Designing a minibinder for GTP-dependent dephospho-CoA kinase

The target is the GTP-dependent dephospho-CoA kinase from Thermoprotei: MFLKLPKELRKELKKPLGELIEVIPEKSMVKIVSLVNKLRPTKIISVGDVITQYMLMSGILPDLSIVDHKMYRRKIEFPFNYEGFYNIVVYVKNPPGHISEEAWNKIRKYLTTGLKALIVVDGEEDLLALPVIVEAPEGSLIFYGQPSTGVVFITVSNSIKGKIKNILKKFIKLKYLGQNISRTSK

The starting design is a helical minibinder of 89 residues: SEEQKIQRLRLFEKLVKNNGPKALAIYAMVMGLDALFEVLLDYAEFIGKEELREKIEKLKEKVEKEKDKEKIIKLLEEFYKELIKYVKQ

Computed backbone of the complex, before any changes:
């Protein structure tokens, strides 16, 4: 089971879903540390390799991190290994432009455990911020990287959960990849 | 906060254990040299090892005088050999 992002929503989801912090990652980390200390969030979640790396080096271990393999496949002089920071590391498939049921089920599972978890995505992880918002406890902080924009944070509330659920109703529900069915509200 | 400082030092300890001789150079490239020396000095204080603090200060002096990035990396890699002796597990 998959939720496919319809073409007409692509522009809307390029806009930040929350508050933009900074474009330059180094300066973003001062604000991220300050937000975590000030807000004392219920859970801390990171989506994206770059933001996850910076948070870990700044002394913040998210309760859940969602990353892909692209950082490890690019040629970099000093690859950073951070899987050993987590109690649990799982691998899931999430095709580009989709939210897989497999990925969603793992997100729900590891947001309810007391263990620190890393989900490594084969595919793309950026749309998985949506199920994270839906599943995370109220008062959680979600950090994600937005391409060409910087770092965005979301304080989870029932209001933003409702907004995201409405967006997800516009996604195309598929049983199989490549299936073309009418859009339906859920 | 004091909890935040302790967690940073524990995560730094894991970074050292998990990334081998290149750990300090990786940290410096991501966070900067000033941040690296800050966390190293805080770590030495946290574990109560004055001799480590003195070694870190000597390393800092050498690195501050060095202009060649590759030589700085090598100094950090050599220092890893000393640091790992203090990092348990």
């Amino acid at each position: 089971m998959f939720l496919k992002l319809p073409k007409e929503l692509r522009k809307e989801l390029k806009k930040p879903l929350g508050e933009l912090i900074e474009v330059i990652p180094e300066k973003s980390m001062v604000k991220i540390v300050s937000l975590v200390n000030k807000l004392r969030p219920t859970k801390i979640i990171s989506v994206g390799d770059v933001i996850t790396q910076y948070m870990l080096m700044s002394g913040i271990l998210p309760d859940l991190s969602i990353v892909d393999h692209k950082m490890y496949r690019r040629k970099i002089e000093f690859p950073f290994n951070y899987e050993g920071f987590y109690n649990i590391v799982v691998y899931v498939k999430n095709p580009p432009g989709h939210i897989s049921e497999e990925a969603w089920n793992k997100i729900r599972k590891y947001l309810t455990t007391g263990l620190k978890a890393l989900i490594v995505v084969d595919g793309e992880e950026d749309l998985l911020a949506l199920p994270v918002i839906v599943e995370a406890p109220e008062g959680s902080l979600i950090f994600y990287g937005q391409p060409s924009t910087g770092v965005v944070f979301i304080t989870v509330s029932n209001s933003i959960k409702g907004k995201i659920k409405n967006i997800l109703k516009k996604f195309i529900k598929l049983k199989y990849l490549g299936q073309n069915i009418s859009r339906t509200s859920k | 906060s004091e909890e935040q400082k302790i967690q940073r030092l524990r995560l730094f300890e894991k970074l050292v254990k998990n990334n081998g001789p290149k750990a300090l150079a990786i940290y410096a490239m991501v966070m900067g040299l000033d941040a690296l020396f800050e966390v190293l000095l805080d770590y030495a204080e946290f574990i109560g090892k004055e001799e480590l603090r003195e070694k870190i200060e000597k390393l800092k002096e050498k690195v501050e005088k060095e202009k060649d990035k590759e030589k700085i990396i090598k100094l950090l890699e050599e220092f890893y050999k000393e640091l790992i002796k203090y990092v348990k597990q």

The site on the target includes a helical stretch bearing Gln53, Tyr54, Met57 and Ser58, the adjoining loop from Gly59 to Leu61, and a loop carrying Ile76, Phe78, Phe80 and Asn81 that leads to Gly84 and Phe85.

All structures and outcomes here are computed predictions, and no binding has been measured. Each design makes substitutions in the best binder so far, the incumbent, and is compared with it.

What does Q7H + V30A do to the starting design?

Result: It ranks lower. At the start, Gln7 in helix 1 hydrogen-bonds to the backbone of target Gly59, and Val30 in helix 2 rests against target Tyr54 and Met57. The variant cannot be placed reliably, and neither substitution can be singled out.

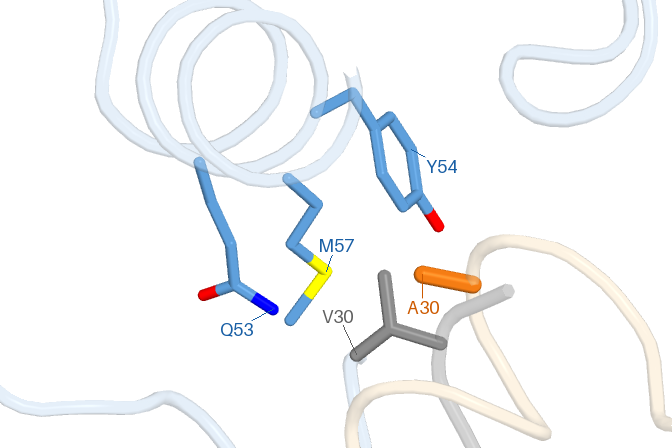
V30A near target Gln53, Tyr54 and Met57, with the old side chain gray, the new one orange and target residues blue. Dashes in these pictures mark polar contacts in a single prediction; a bond that most other predictions lack is treated as absent in the text.

How does R8D fare?

Result: Computed binding goes down. Arg8 in helix 1 lies against target Ser58 and Gly59, and with aspartate the binding mode becomes uncertain. A short, acidic side chain may suit this helix end poorly.

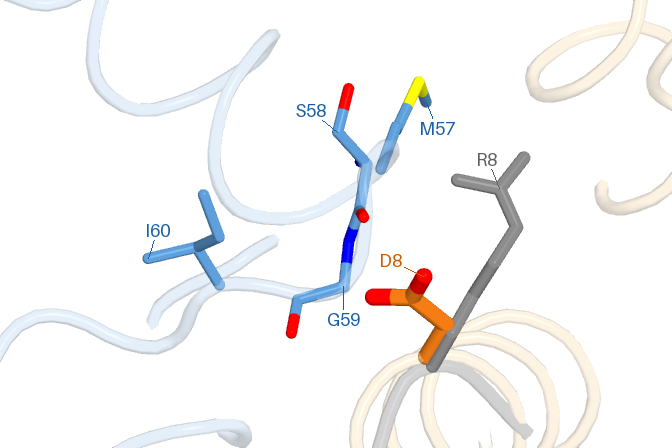
R8D, laid onto the earlier pose, near target Ser58 and Gly59.

What about Q7R alone?

Result: This design ranks worse. It replaces the glutamine that bonds to target Gly59, but no dependable complex emerges to show what arginine does instead.

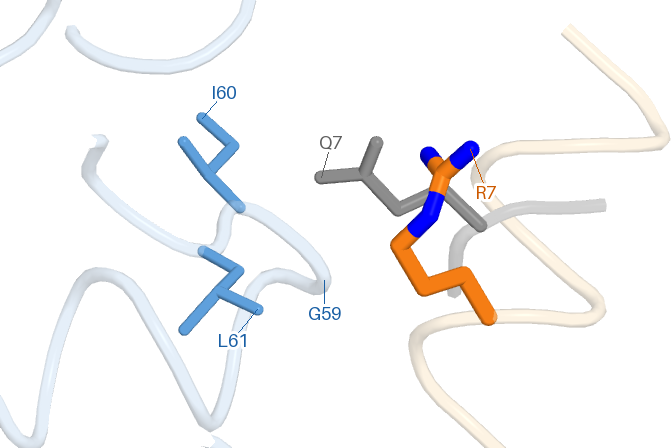
Q7R beside target Gly59, Ile60 and Leu61.

What follows from M29E?

Result: Computed binding goes up, and this design becomes the incumbent. The binder's Met29 in helix 2 leans on target Phe78, whereas glutamate finds no lasting partner. The contacts do not explain the gain.

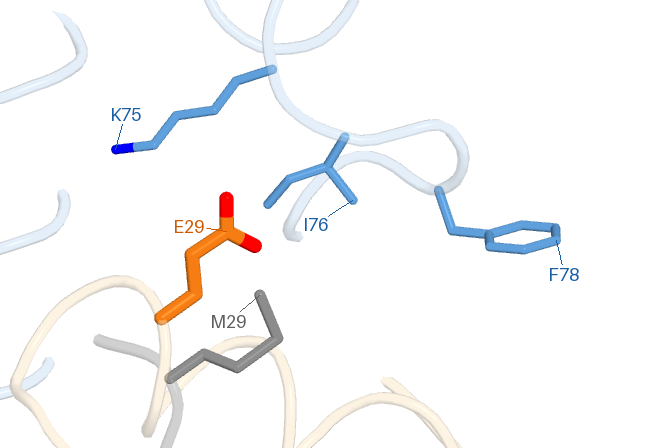
M29E near target Lys75, Ile76 and Phe78.

How does V30I compare?

Result: It ranks about level, so the incumbent stays. Isoleucine keeps valine's contacts with target Tyr54 and Met57 and also reaches Ile76. There seems to be room for the extra carbon, but little benefit.

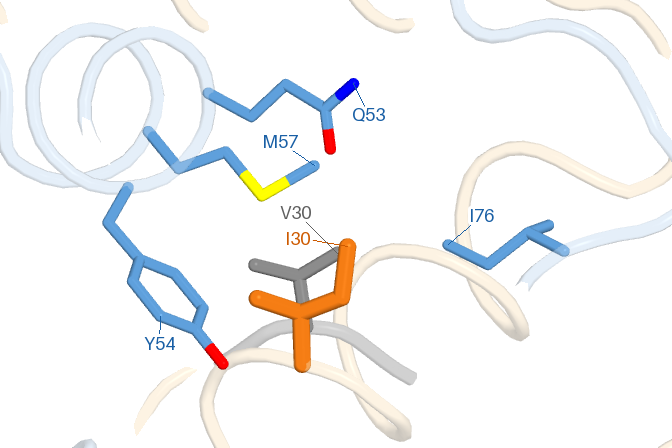
V30I among target Gln53, Tyr54, Met57 and Ile76.

What happens with Q7E + L11P?

Result: The design ranks far lower. It has no trustworthy placement, whereas the incumbent's Gln7 bonds to target Gly59 and its Leu11 nestles among target Gly59, Ile60, Leu61 and Phe85. Proline could disrupt both that packing and helix 1, though Q7E may contribute.

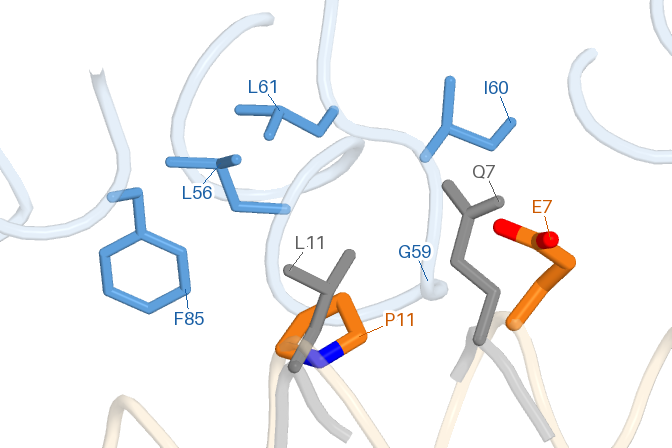
Q7E + L11P, laid onto the earlier pose, near target Gly59, Ile60, Leu61 and Phe85.

And L11K by itself?

Result: Computed binding goes down sharply. Exchanging this leucine alone is enough to leave the complex ill-defined. The largely nonpolar patch around target Ile60, Leu61 and Phe85 probably makes burying a charge costly.

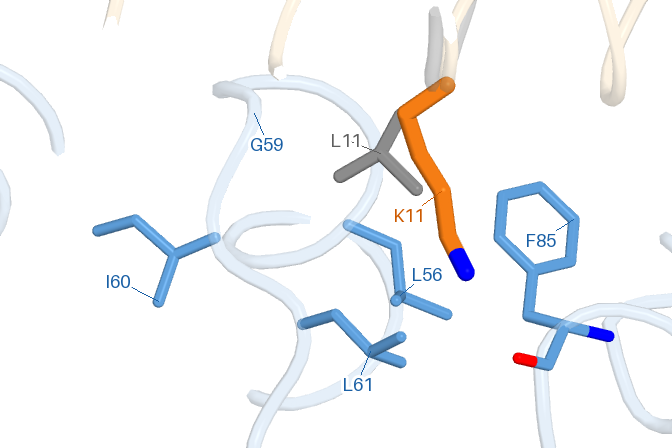
L11K, laid onto the earlier pose, near target Ile60, Leu61 and Phe85.

Where does L15A + E29N rank?

Result: It ranks lower than the incumbent. Leu15 in helix 1 spans target Met57 and Phe80, while alanine reaches only Phe80, and binder Leu11 loses target Leu61. Asn29 grazes target Phe78, where glutamate has no steady partner. Thinner hydrophobic packing is a plausible cause, but the substitutions are not tested separately.

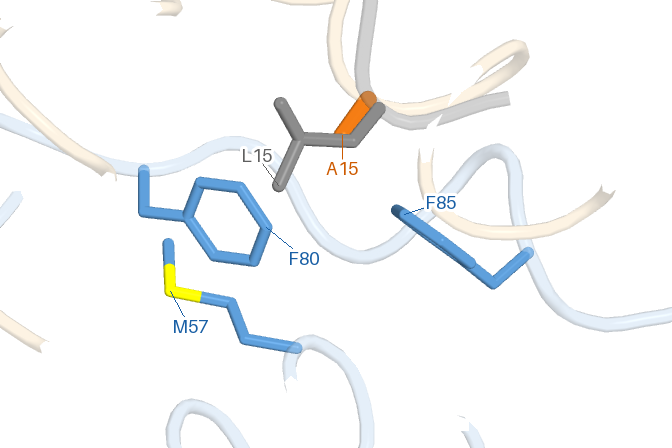
L15A with target Met57, Phe80 and Phe85.

What does Q7R + N18T bring?

Result: The pair ranks far higher and joins M29E in the incumbent. Arg7 gives up glutamine's hydrogen bond and only brushes target Asn37 and Gly59. In the same helix, Asn18 skims target Asn81, Gly84 and Phe85, whereas Thr18 hydrogen-bonds through its backbone to Asn81. Binder Met31 also gains target Met29, while binder Asn19 loses target Phe80.

Since Q7R alone ranks worse, N18T is the likelier source of the gain, perhaps by shifting the backbone. That earlier design lacks M29E, however, and threonine is never tested alone.

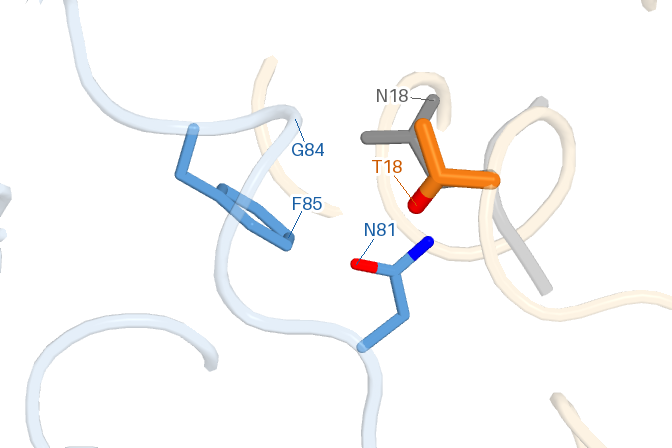
N18T beside target Asn81, Gly84 and Phe85.

How does L15F + K22Q turn out?

Result: It ranks far worse. Leu15 touches only target Phe80 in this incumbent, and phenylalanine adds Met57 and Phe85. Gln22 in helix 2 keeps lysine's contact with target Phe78. Elsewhere, binder Val30 loses target Gln53 and binder Met31 loses target Met29. The bulky ring may push helix 2 out of position, although K22Q could also be responsible.

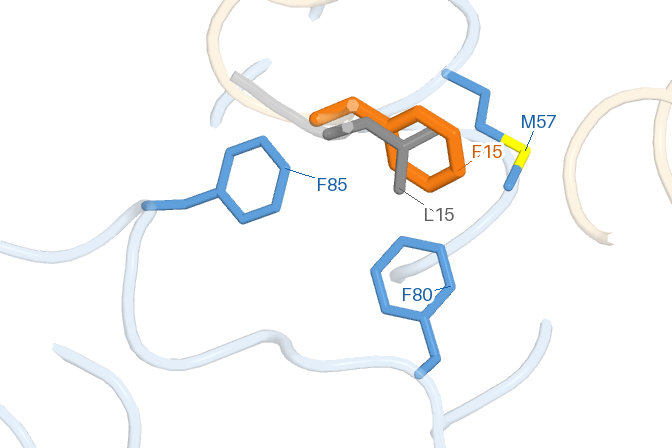
L15F among target Met57, Phe80 and Phe85.

What is the effect of V30S?

Result: Computed binding goes down. Valine now fits against target Gln53, Tyr54 and Met57. Serine hydrogen-bonds to Gln53 and still touches the others, but binder Met31 loses target Met29. The new bond apparently does not repay the loss of nonpolar surface.

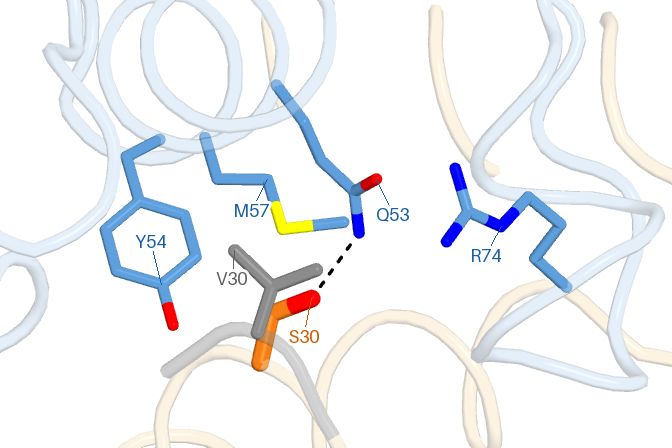
V30S near target Gln53, Tyr54 and Met57.

What comes of L11I + K22V?

Result: This design ranks much lower. Leu11 contacts target Gly59, Ile60 and Phe85, while isoleucine meets Leu56 and Phe85. Val22 lacks lysine's contact with target Phe78, binder Thr18 loses its bond to target Asn81, and binder Gln4 leaves target Val33. Either altered branching at position 11 or shorter reach at 22 could unsettle the fit.

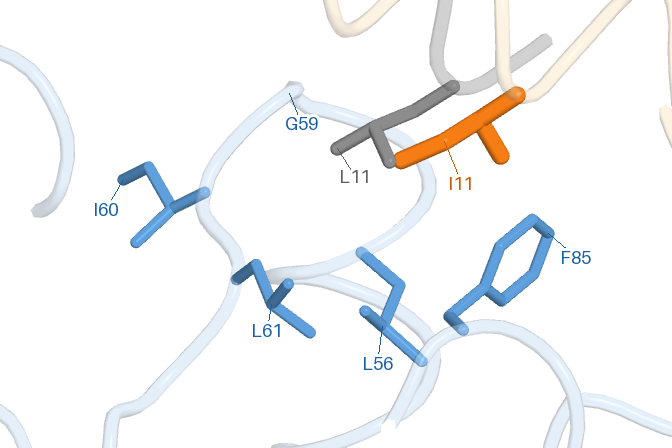
L11I with target Leu56, Gly59, Ile60 and Phe85.

How does R8N + P21I do?

Result: Computed binding goes down steeply. Arg8 lies along target Ser58 and Gly59, whereas asparagine keeps only Gly59, adding a hydrogen bond to its backbone. Position 21, in a binder loop, has no persistent target contact either way, yet the bond from binder Thr18 to target Asn81 disappears. Proline may help hold that region in shape, though its role is not isolated.

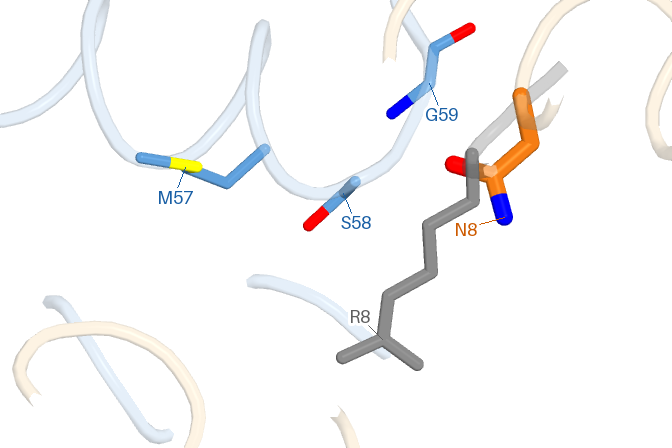
R8N beside target Met57, Ser58 and Gly59.

What does K14V change?

Result: It ranks better and becomes the incumbent. Lys14 in helix 1 hydrogen-bonds to the backbone of target Gly84 and rests on Phe85. Valine keeps just the ring contact, suggesting that a compact nonpolar group suits this spot better than a flexible, charged one.

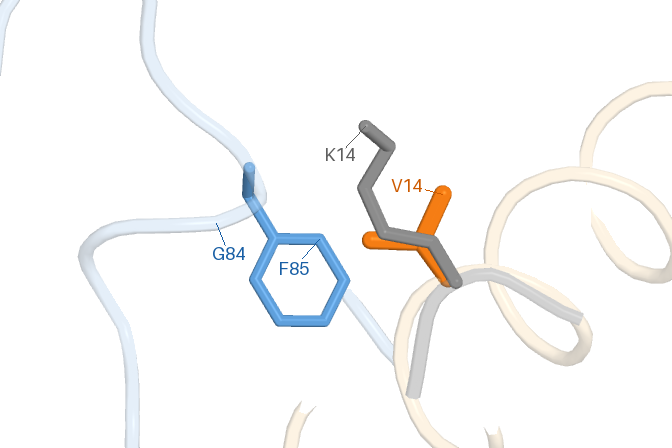
K14V next to target Gly84 and Phe85.

Where does E29D land?

Result: The ranking is essentially unchanged, and glutamate stays. Glu29 now touches target Ile76, while aspartate has no stable contact, and binder Ala25 and Ile73 gain target Phe78. Direct contact from position 29 appears dispensable.

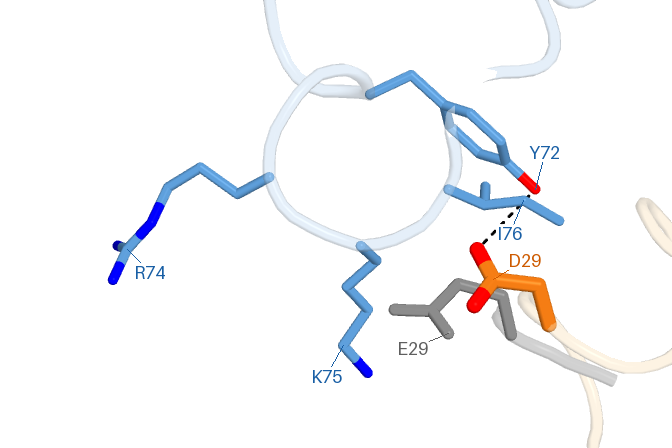
E29D near target Arg74, Lys75 and Ile76.

The best design overall carries Q7R + K14V + N18T + M29E and ranks far higher than the start, with a confidently predicted interface: SEEQKIRRLRLFEVLVKTNGPKALAIYAEVMGLDALFEVLLDYAEFIGKEELREKIEKLKEKVEKEKDKEKIIKLLEEFYKELIKYVKQ

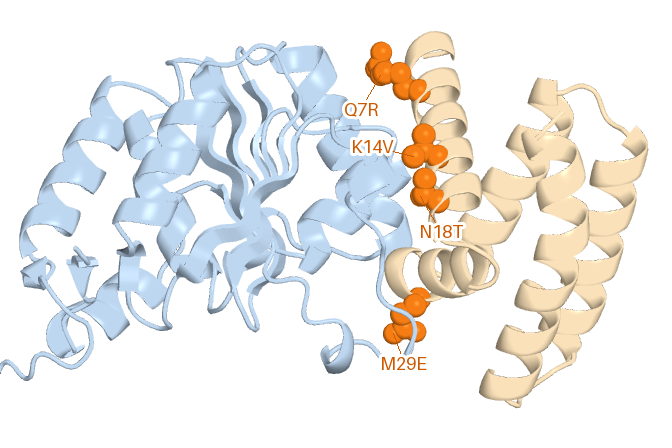
The final complex, with the target pale blue, the binder pale orange and side chains that differ from the start as orange spheres.

The predictions favor a largely hydrophobic interface carried by binder helices 1 and 2. On helix 1, that means leucine at 11 against the target's Gly59 to Leu61 loop, valine at 14 on target Phe85, and probably leucine at 15 against target Met57 and Phe80. Flanking these are binder Arg8, along target Ser58 and Gly59, and binder Thr18, introduced with Arg7 and bonded through its backbone to target Asn81. On helix 2, they favor valine or isoleucine at 30 against target Tyr54 and Met57, and an acidic residue over methionine at 29.

They disfavor lysine at binder position 11, aspartate at 8 and serine at 30. Resizing Leu15, putting proline or isoleucine at 11, and replacing Pro21 or Lys22 also look risky, though that evidence comes only from paired substitutions. An added contact or hydrogen bond does not by itself ensure better predicted binding to this target.